The target was the DUF7079 domain-containing protein from Leptospira.

Target sequence: MKTSERTVLWVVFSELYLDTALQEEDYSRIALVIAKSPFSIEDAKRIDKYEVFPLLQWNLLSAGGIWDSFDHKWLVESISKSFERRGRFGHFVVKIFYFIFEWMHKDAWQRIQFAYDAQVRHNDLPK

Starting minibinder: DPRLSRDEAIYLLFRRKVRRLFGGYFDDGEIADLYRRYVASDDARSARGRFRLAFRVFRDMLDIFRGAPRYSRHIFRFVVTVLELALLRRLR

Predicted complex (target, then binder):
């Protein structure tokens, strides 16, 4: 029952779908949000793939997409509605859709992963 | 000449979009070359030409960003932007 913590990830992952060039500081900030969350990095990747990507990928495929931020209330409501309505067939369609467009996201998640691993090492306190 | 004024305006829109999508990856001279090669392309005159242009832009950007994959997530948006601006440039 981590709805509020999940929505924090939805908002931060929505930045991957804006029409802007992300910098290393952005990847580090995203990684920090994941590291502070109750979710593993692998869970975070699944949240993006199955919850954020299906809603927001269109912004990366159009010329007139959103520039600076998605409305948070709209985002939370839309993801919740989309995810709850998705059946087994819809879930399979998302897998195929992600397989086709995964190459667009690979570098960003590699950079997030690298920053996350570095932050987890720094946060491993001596016992 | 209204076409010259429109061409200048479209070039500035194109440059701003390239800077937003790809940051500083392209300098001003490179951006001007991309504009001439794609947005100003005569291929944009026909539907068949626009498909050829889209494919050429996509292929070229894939090749360019092979060494800089951080920008590859914007390639589709760039292709659509080129087509939109190329059409806008040729309106009446």
């Amino acid at each position: 029952m981590k709805t509020s913590e999940r929505t924090v990830l939805w908002v931060v992952f929505s930045e991957l779908y804006l029409d802007t060039a992300l910098q290393e500081e952005d990847y580090s900030r995203i990684a920090l949000v994941i590291a502070k969350s109750p979710f593993s990095i692998e869970d975070a990747k699944r949240i993006d793939k199955y919850e954020v990507f299906p809603l927001l990928q269109w912004n990366l495929l159009s010329a007139g997409g959103i520039w600076d931020s998605f409305d948070h209330k709209w985002l939370v409501e839309s993801i919740s509605k989309s995810f709850e309505r998705r059946g087994r067939f819809g879930h399979f369609v998302v897998k195929i859709f992600y397989f086709i467009f995964e190459w667009m996201h690979k570098d960003a998640w590699q950079r997030i992963q690298f920053a996350y691993d570095a932050q987890v090492r720094h946060n491993d306190l001596p016992k | 000449d209204p076409r010259l004024s429109r061409d200048e305006a479209i070039y500035l829109l194109f440059r701003r979009k390239v800077r937003r999508l790809f940051g500083g990856y392209f300098d001003d001279g490179e951006i001007a070359d991309l504009y001439r090669r794609y947005v100003a392309s005569d291929d944009a005159r026909s539907a068949r030409g626009r498909f050829r242009l889209a494919f050429r832009v996509f292929r070229d950007m894939l090749d360019i960003f092979r060494g800089a994959p951080r920008y590859s997530r914007h390639i589709f948006r760039f292709v659509v932007t080129v087509l939109e601006l190329a059409l806008l440039r040729r309106l009446r």

All structures and effects on binding were computed, not measured.

The first candidate combined K17G in binder helix 1 with S72F in helix 4, and the predicted effect was negative. Lys17 had formed a salt bridge with target Asp19 and a hydrogen bond to the backbone of target Ala63, while Ser72 had rested against target Trp103. The variant could not be placed reliably. Losing the lysine or crowding the tryptophan might each have contributed.

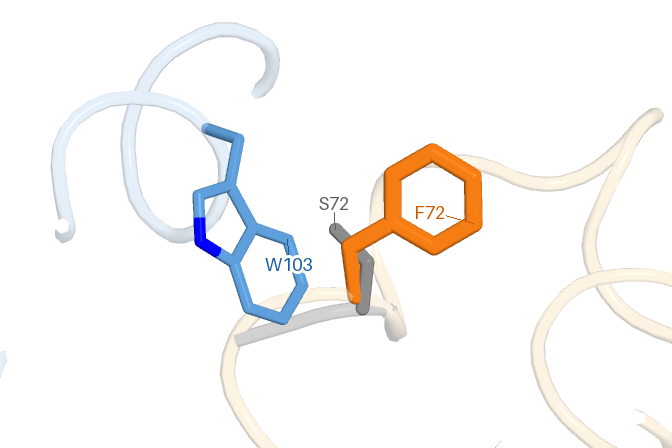
S72F beside target Trp103, with the old side chain in gray, the new one in orange and the target in blue. These views use one predicted model apiece and draw its polar contacts as dashes; the text goes by what most predictions agree on, which may be fewer bonds.

With H74F in helix 4, predicted affinity was lower. His74 had touched target Asp19 and hydrogen-bonded to the backbone of target Thr20. No dependable binding mode emerged, perhaps because phenylalanine keeps a ring but lacks histidine's hydrogen-bonding nitrogens.

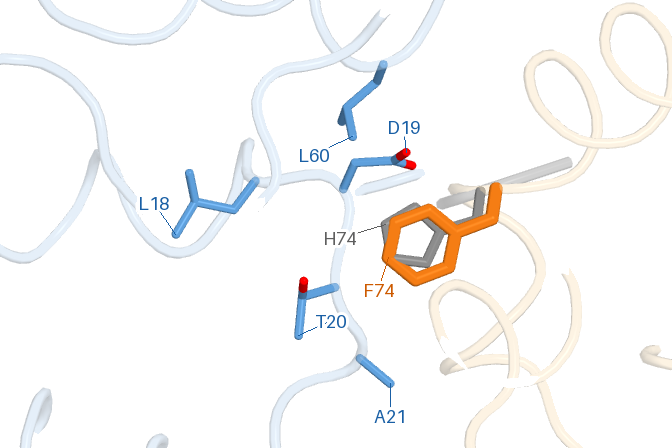
H74F with target Leu18, Asp19, Thr20, Ala21 and Leu60.

Pairing R70K with R73I in helix 4 gave a candidate that was inferior by the score. Arg70 had contacted target Leu22, Asp107 and Arg111, and Arg73 had hydrogen-bonded to the target backbone at Leu16, Leu18 and Thr20. An isoleucine side chain cannot make such bonds, which makes R73I a plausible cause, but the new placement was uncertain and neither substitution was tested alone.

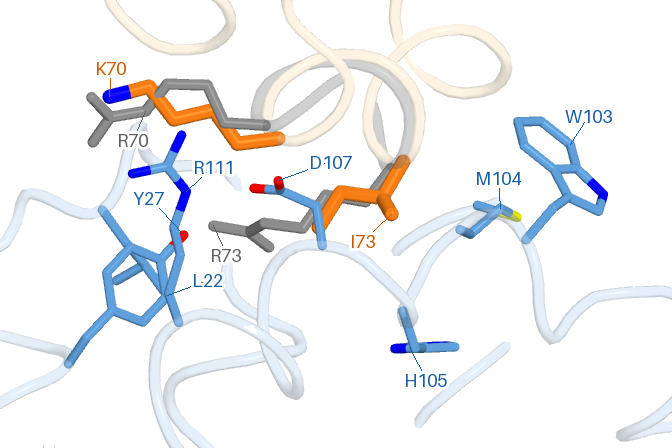
R73I and R70K, laid onto the earlier pose, near target Leu22, Met104, Asp107 and Arg111.

P69V, also in helix 4, left predicted affinity essentially unchanged. Pro69 had leaned on target Asp107, whereas valine found no steady partner. The binder shifted, losing backbone hydrogen bonds at target Ala21 and Leu22, and its Lys17 moved a hydrogen bond from target Ala63 to Ser62. The starting sequence remained the working design.

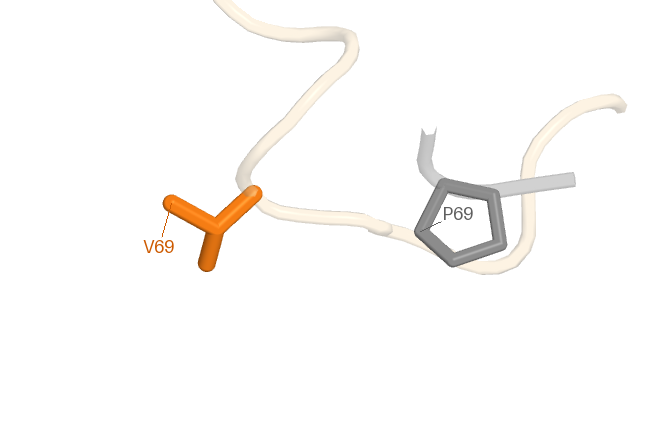
P69V, with the old binder laid onto the new pose and no target residue near enough to draw.

The predicted effect of F22Y in helix 1 was negative. Phe22 had only grazed target Ala21, yet adding a hydroxyl left the complex without a trustworthy model. So marginal a contact did not explain the result.

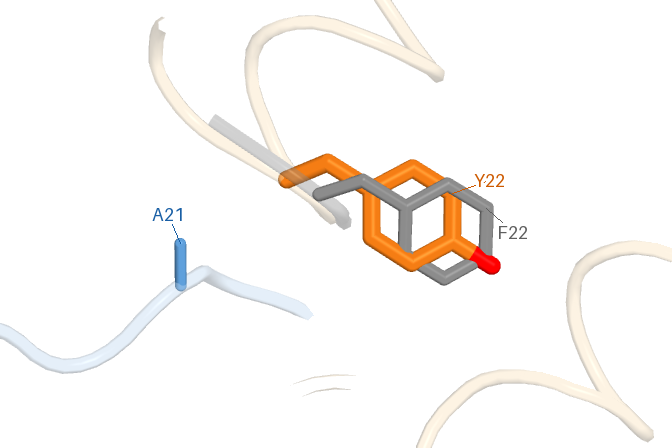
F22Y beside target Ala21.

R77Y and T81F, made together in helix 4, lowered predicted affinity. Arg77 had formed a salt bridge with target Asp19 and hydrogen bonds to the target backbone at Asn59 and Ser62, while Thr81 had scarcely reached target Ala63. The variant had no convincing fit, possibly because it lost the positive charge or crowded the loop with aromatic rings.

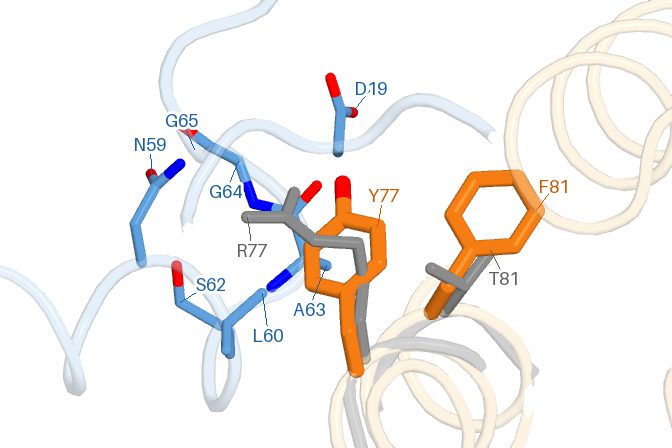
R77Y and T81F, laid onto the earlier pose, near target Asp19, Asn59, Ser62 and Ala63.

A candidate carrying R70T and F76W was inferior by the score. Phe76, in helix 4, had nestled among target Leu61, Phe101, Trp103 and Met104. Tryptophan may have been too large for this hydrophobic patch, or threonine too short to replace Arg70. Without a reliable structure, the question stayed open.

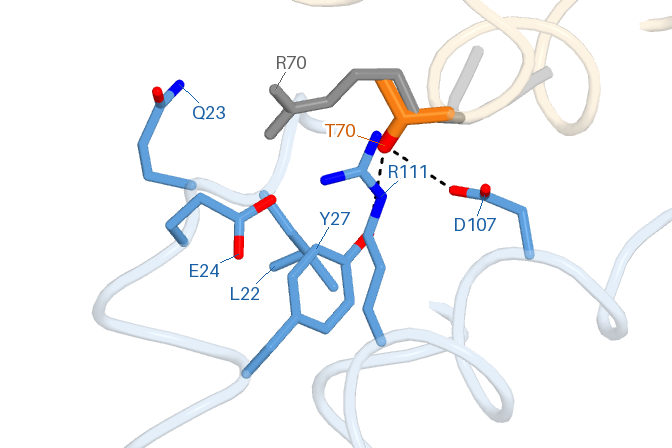
R70T near target Leu22, Tyr27, Asp107 and Arg111.

For S72I with F76R, the predicted effect was negative. Both original residues had touched target Trp103, and their replacements could not be located with confidence. Burying arginine's charge in a hydrophobic patch would probably be costly, although the branched isoleucine may also have interfered.

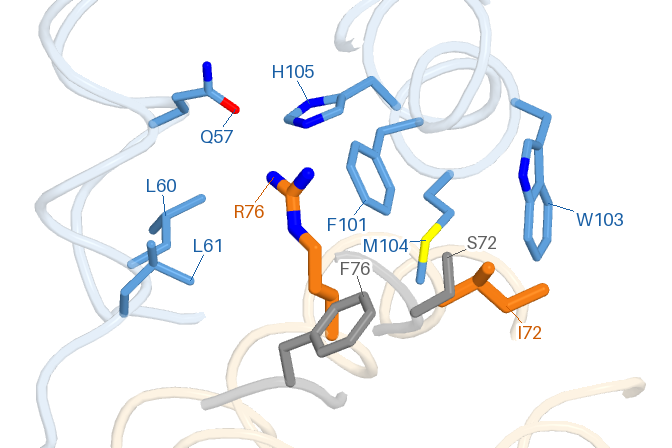
F76R and S72I near target Leu61, Phe101, Trp103 and Met104.

With L21Y in helix 1, predicted affinity was higher, and this candidate became the working design. Leu21 had merely brushed target Asp19 and Ala21, whereas tyrosine settled against Asp19. Binder Arg77 gained a hydrogen bond to the backbone of target Leu18. Binder Lys17 and Arg77 both lost their salt bridges to Asp19, and Lys17 its bond to target Ala63, so better packing against this loop may have outweighed those losses.

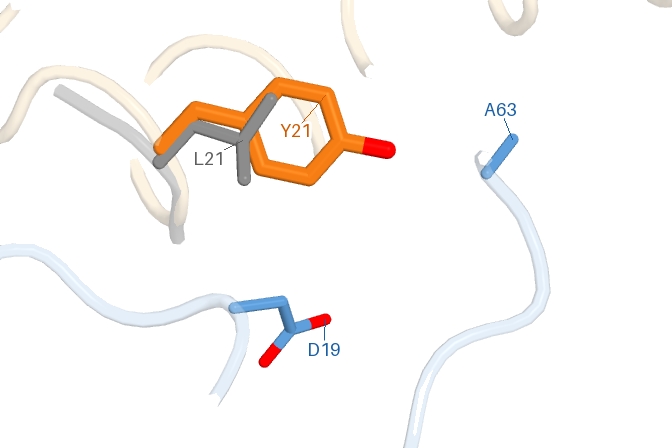
L21Y with target Asp19 and Ala63.

Adding P69R made the new working design inferior by the score. Arginine lay against target Asp107 as proline had, without forming a salt bridge. Contacts were gained elsewhere, including one between binder Phe58 and target Trp103, so the interface gave no clear reason for the decline.

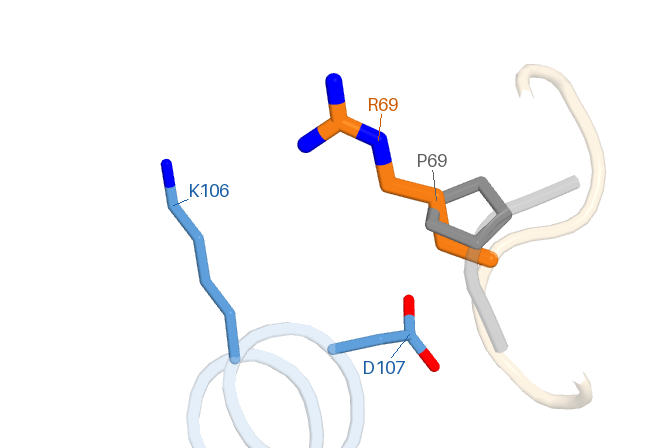
P69R beside target Lys106 and Asp107.

S72N had a large positive predicted effect and was carried forward. Like serine, asparagine sat against target Trp103. Binder Phe58 now joined it there, and binder Arg73 gained a hydrogen bond to the backbone of target Leu18. The slightly larger, still polar side chain may have seated helix 4 better against both parts of the site.

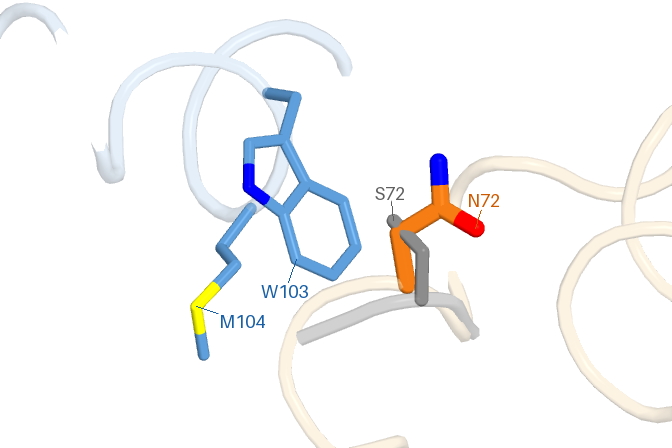
S72N with target Trp103 and Met104.

H74F was tried again on this background, and predicted affinity was far lower. Phenylalanine touched target Asp19, Thr20 and Ala21 but lost histidine's hydrogen bond to the Thr20 backbone. Binder Arg20, Tyr21 and Arg73 also lost contacts with that loop. Both attempts suggested that position 74 needed hydrogen bonding as well as bulk.

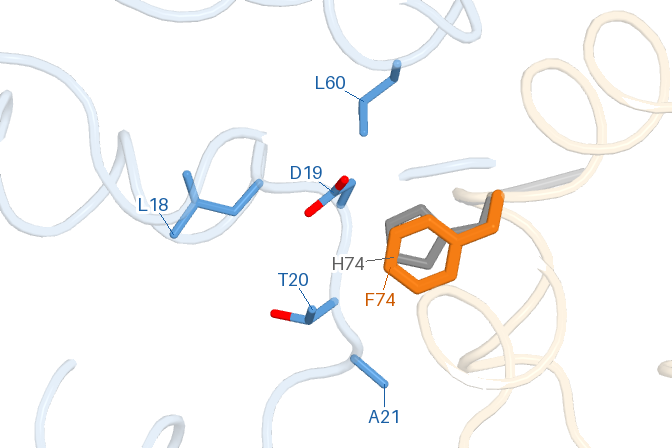
H74F among target Leu18, Asp19, Thr20, Ala21 and Leu60.

The P69E candidate was inferior by the score. Glutamate hardly reached target Asp107, where proline had rested. Repulsion between the acids was possible, but arginine had also done poorly while valine was neutral, suggesting that an uncharged residue suited this position.

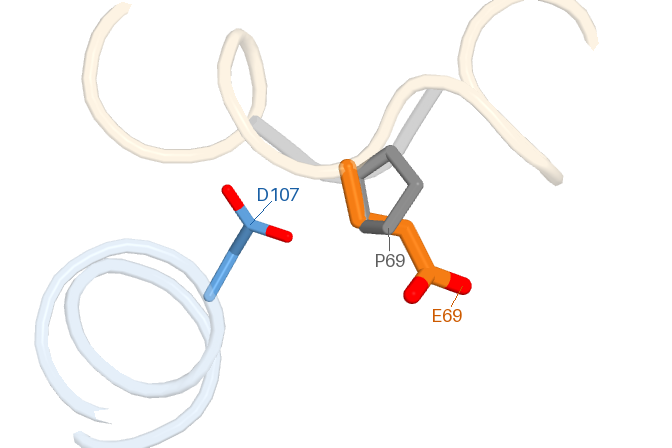
P69E beside target Asp107.

L62I in helix 3, together with R70Q, gave higher predicted affinity, and both entered the working design. Ile62 kept leucine's contact with target Trp103. Arg70 had hydrogen-bonded to the backbone of target Leu22 but lain close to the positive charge of target Arg111. Gln70 gave up both contacts and bonded through its own backbone to target Asp107. Relief of repulsion may have helped, though the substitutions were not separated, and uncharged threonine had not sufficed alongside F76W.

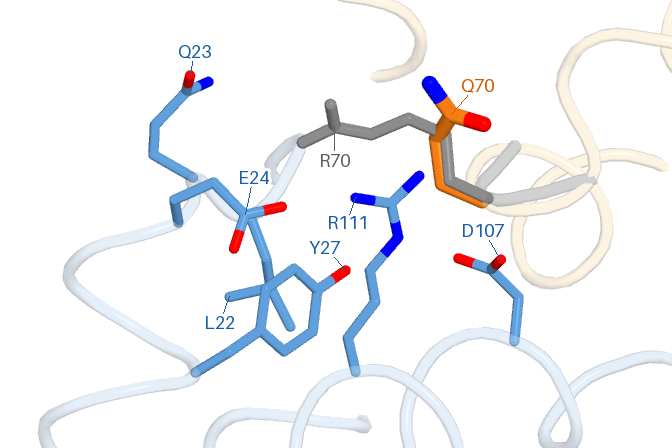
R70Q near target Leu22, Tyr27, Asp107 and Arg111.

The predicted effect of Y71F with N72L in helix 4 was strongly negative. Tyr71 had lightly touched target Ala21, and Asn72 had lain against target Trp103. No credible complex was obtained for the variant. Every candidate with a hydrophobic residue at position 72 had fared worse, hinting at a polar preference, but each had also carried a second substitution.

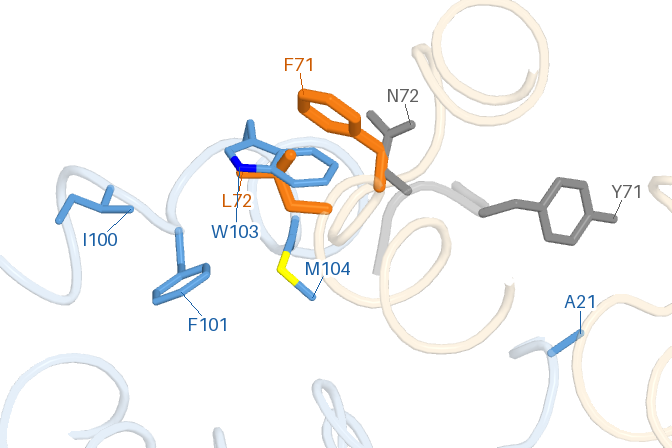
N72L and Y71F, laid onto the earlier pose, near target Ala21, Phe101, Trp103 and Met104.

Combining F76I with R77K produced a candidate that was superior by the score, and both were kept. Ile76 met the same hydrophobic patch as phenylalanine. Lys77 retained the hydrogen bonds to the target backbone at Asn59 and Ser62, lost the one at Leu18, and added a salt bridge with target Asp19 and a backbone bond with target Leu60. Binder His74 gained bonds to the backbone of target Leu18 and Asp19, while binder Arg20 lost its salt bridge. Smaller side chains of similar chemistry may have fitted more easily, though neither could be credited alone.

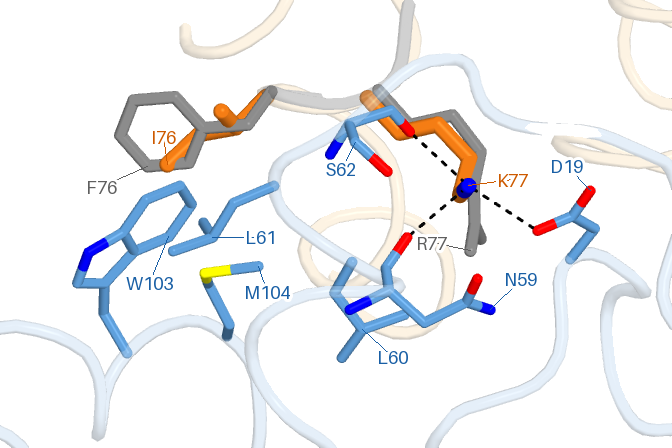
R77K and F76I with target Asp19, Asn59, Leu61, Ser62 and Trp103.

That candidate was the best overall. It carried L21Y, L62I, R70Q, S72N, F76I and R77K, its interface was modelled with confidence, and its predicted affinity was far higher than the starting design's.

Final sequence: DPRLSRDEAIYLLFRRKVRRYFGGYFDDGEIADLYRRYVASDDARSARGRFRLAFRVFRDMIDIFRGAPQYNRHIIKFVVTVLELALLRRLR

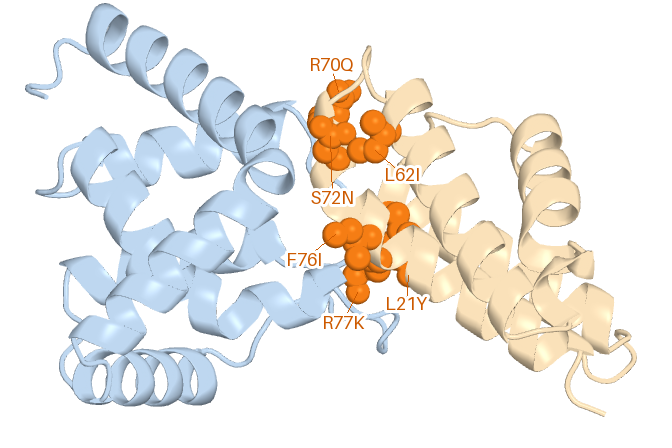
The final complex, with the target in pale blue, the binder in pale orange and the side chains that differ from the start as orange spheres.

The predictions favored a binder whose helix 4 bridged the target's Asp19 loop and the hydrophobic patch around its Trp103. On the loop side, they favored hydrogen-bonding side chains such as binder Arg73 and His74, a positive charge at position 77, and packing from binder Arg20 and Tyr21. At the patch, they favored a moderately sized hydrophobic residue at binder position 76, support from Phe58 and Ile62, and a small polar asparagine at 72. Uncharged residues appeared to suit binder positions 69 and 70, facing target Asp107 and Arg111. The predictions argued against phenylalanine at binder position 74, tyrosine at 22 and either charge at 69. Less certainly, since these came in pairs, they also disfavored hydrophobic residues at 72 or 73, tryptophan or arginine at 76, and tyrosine at 77.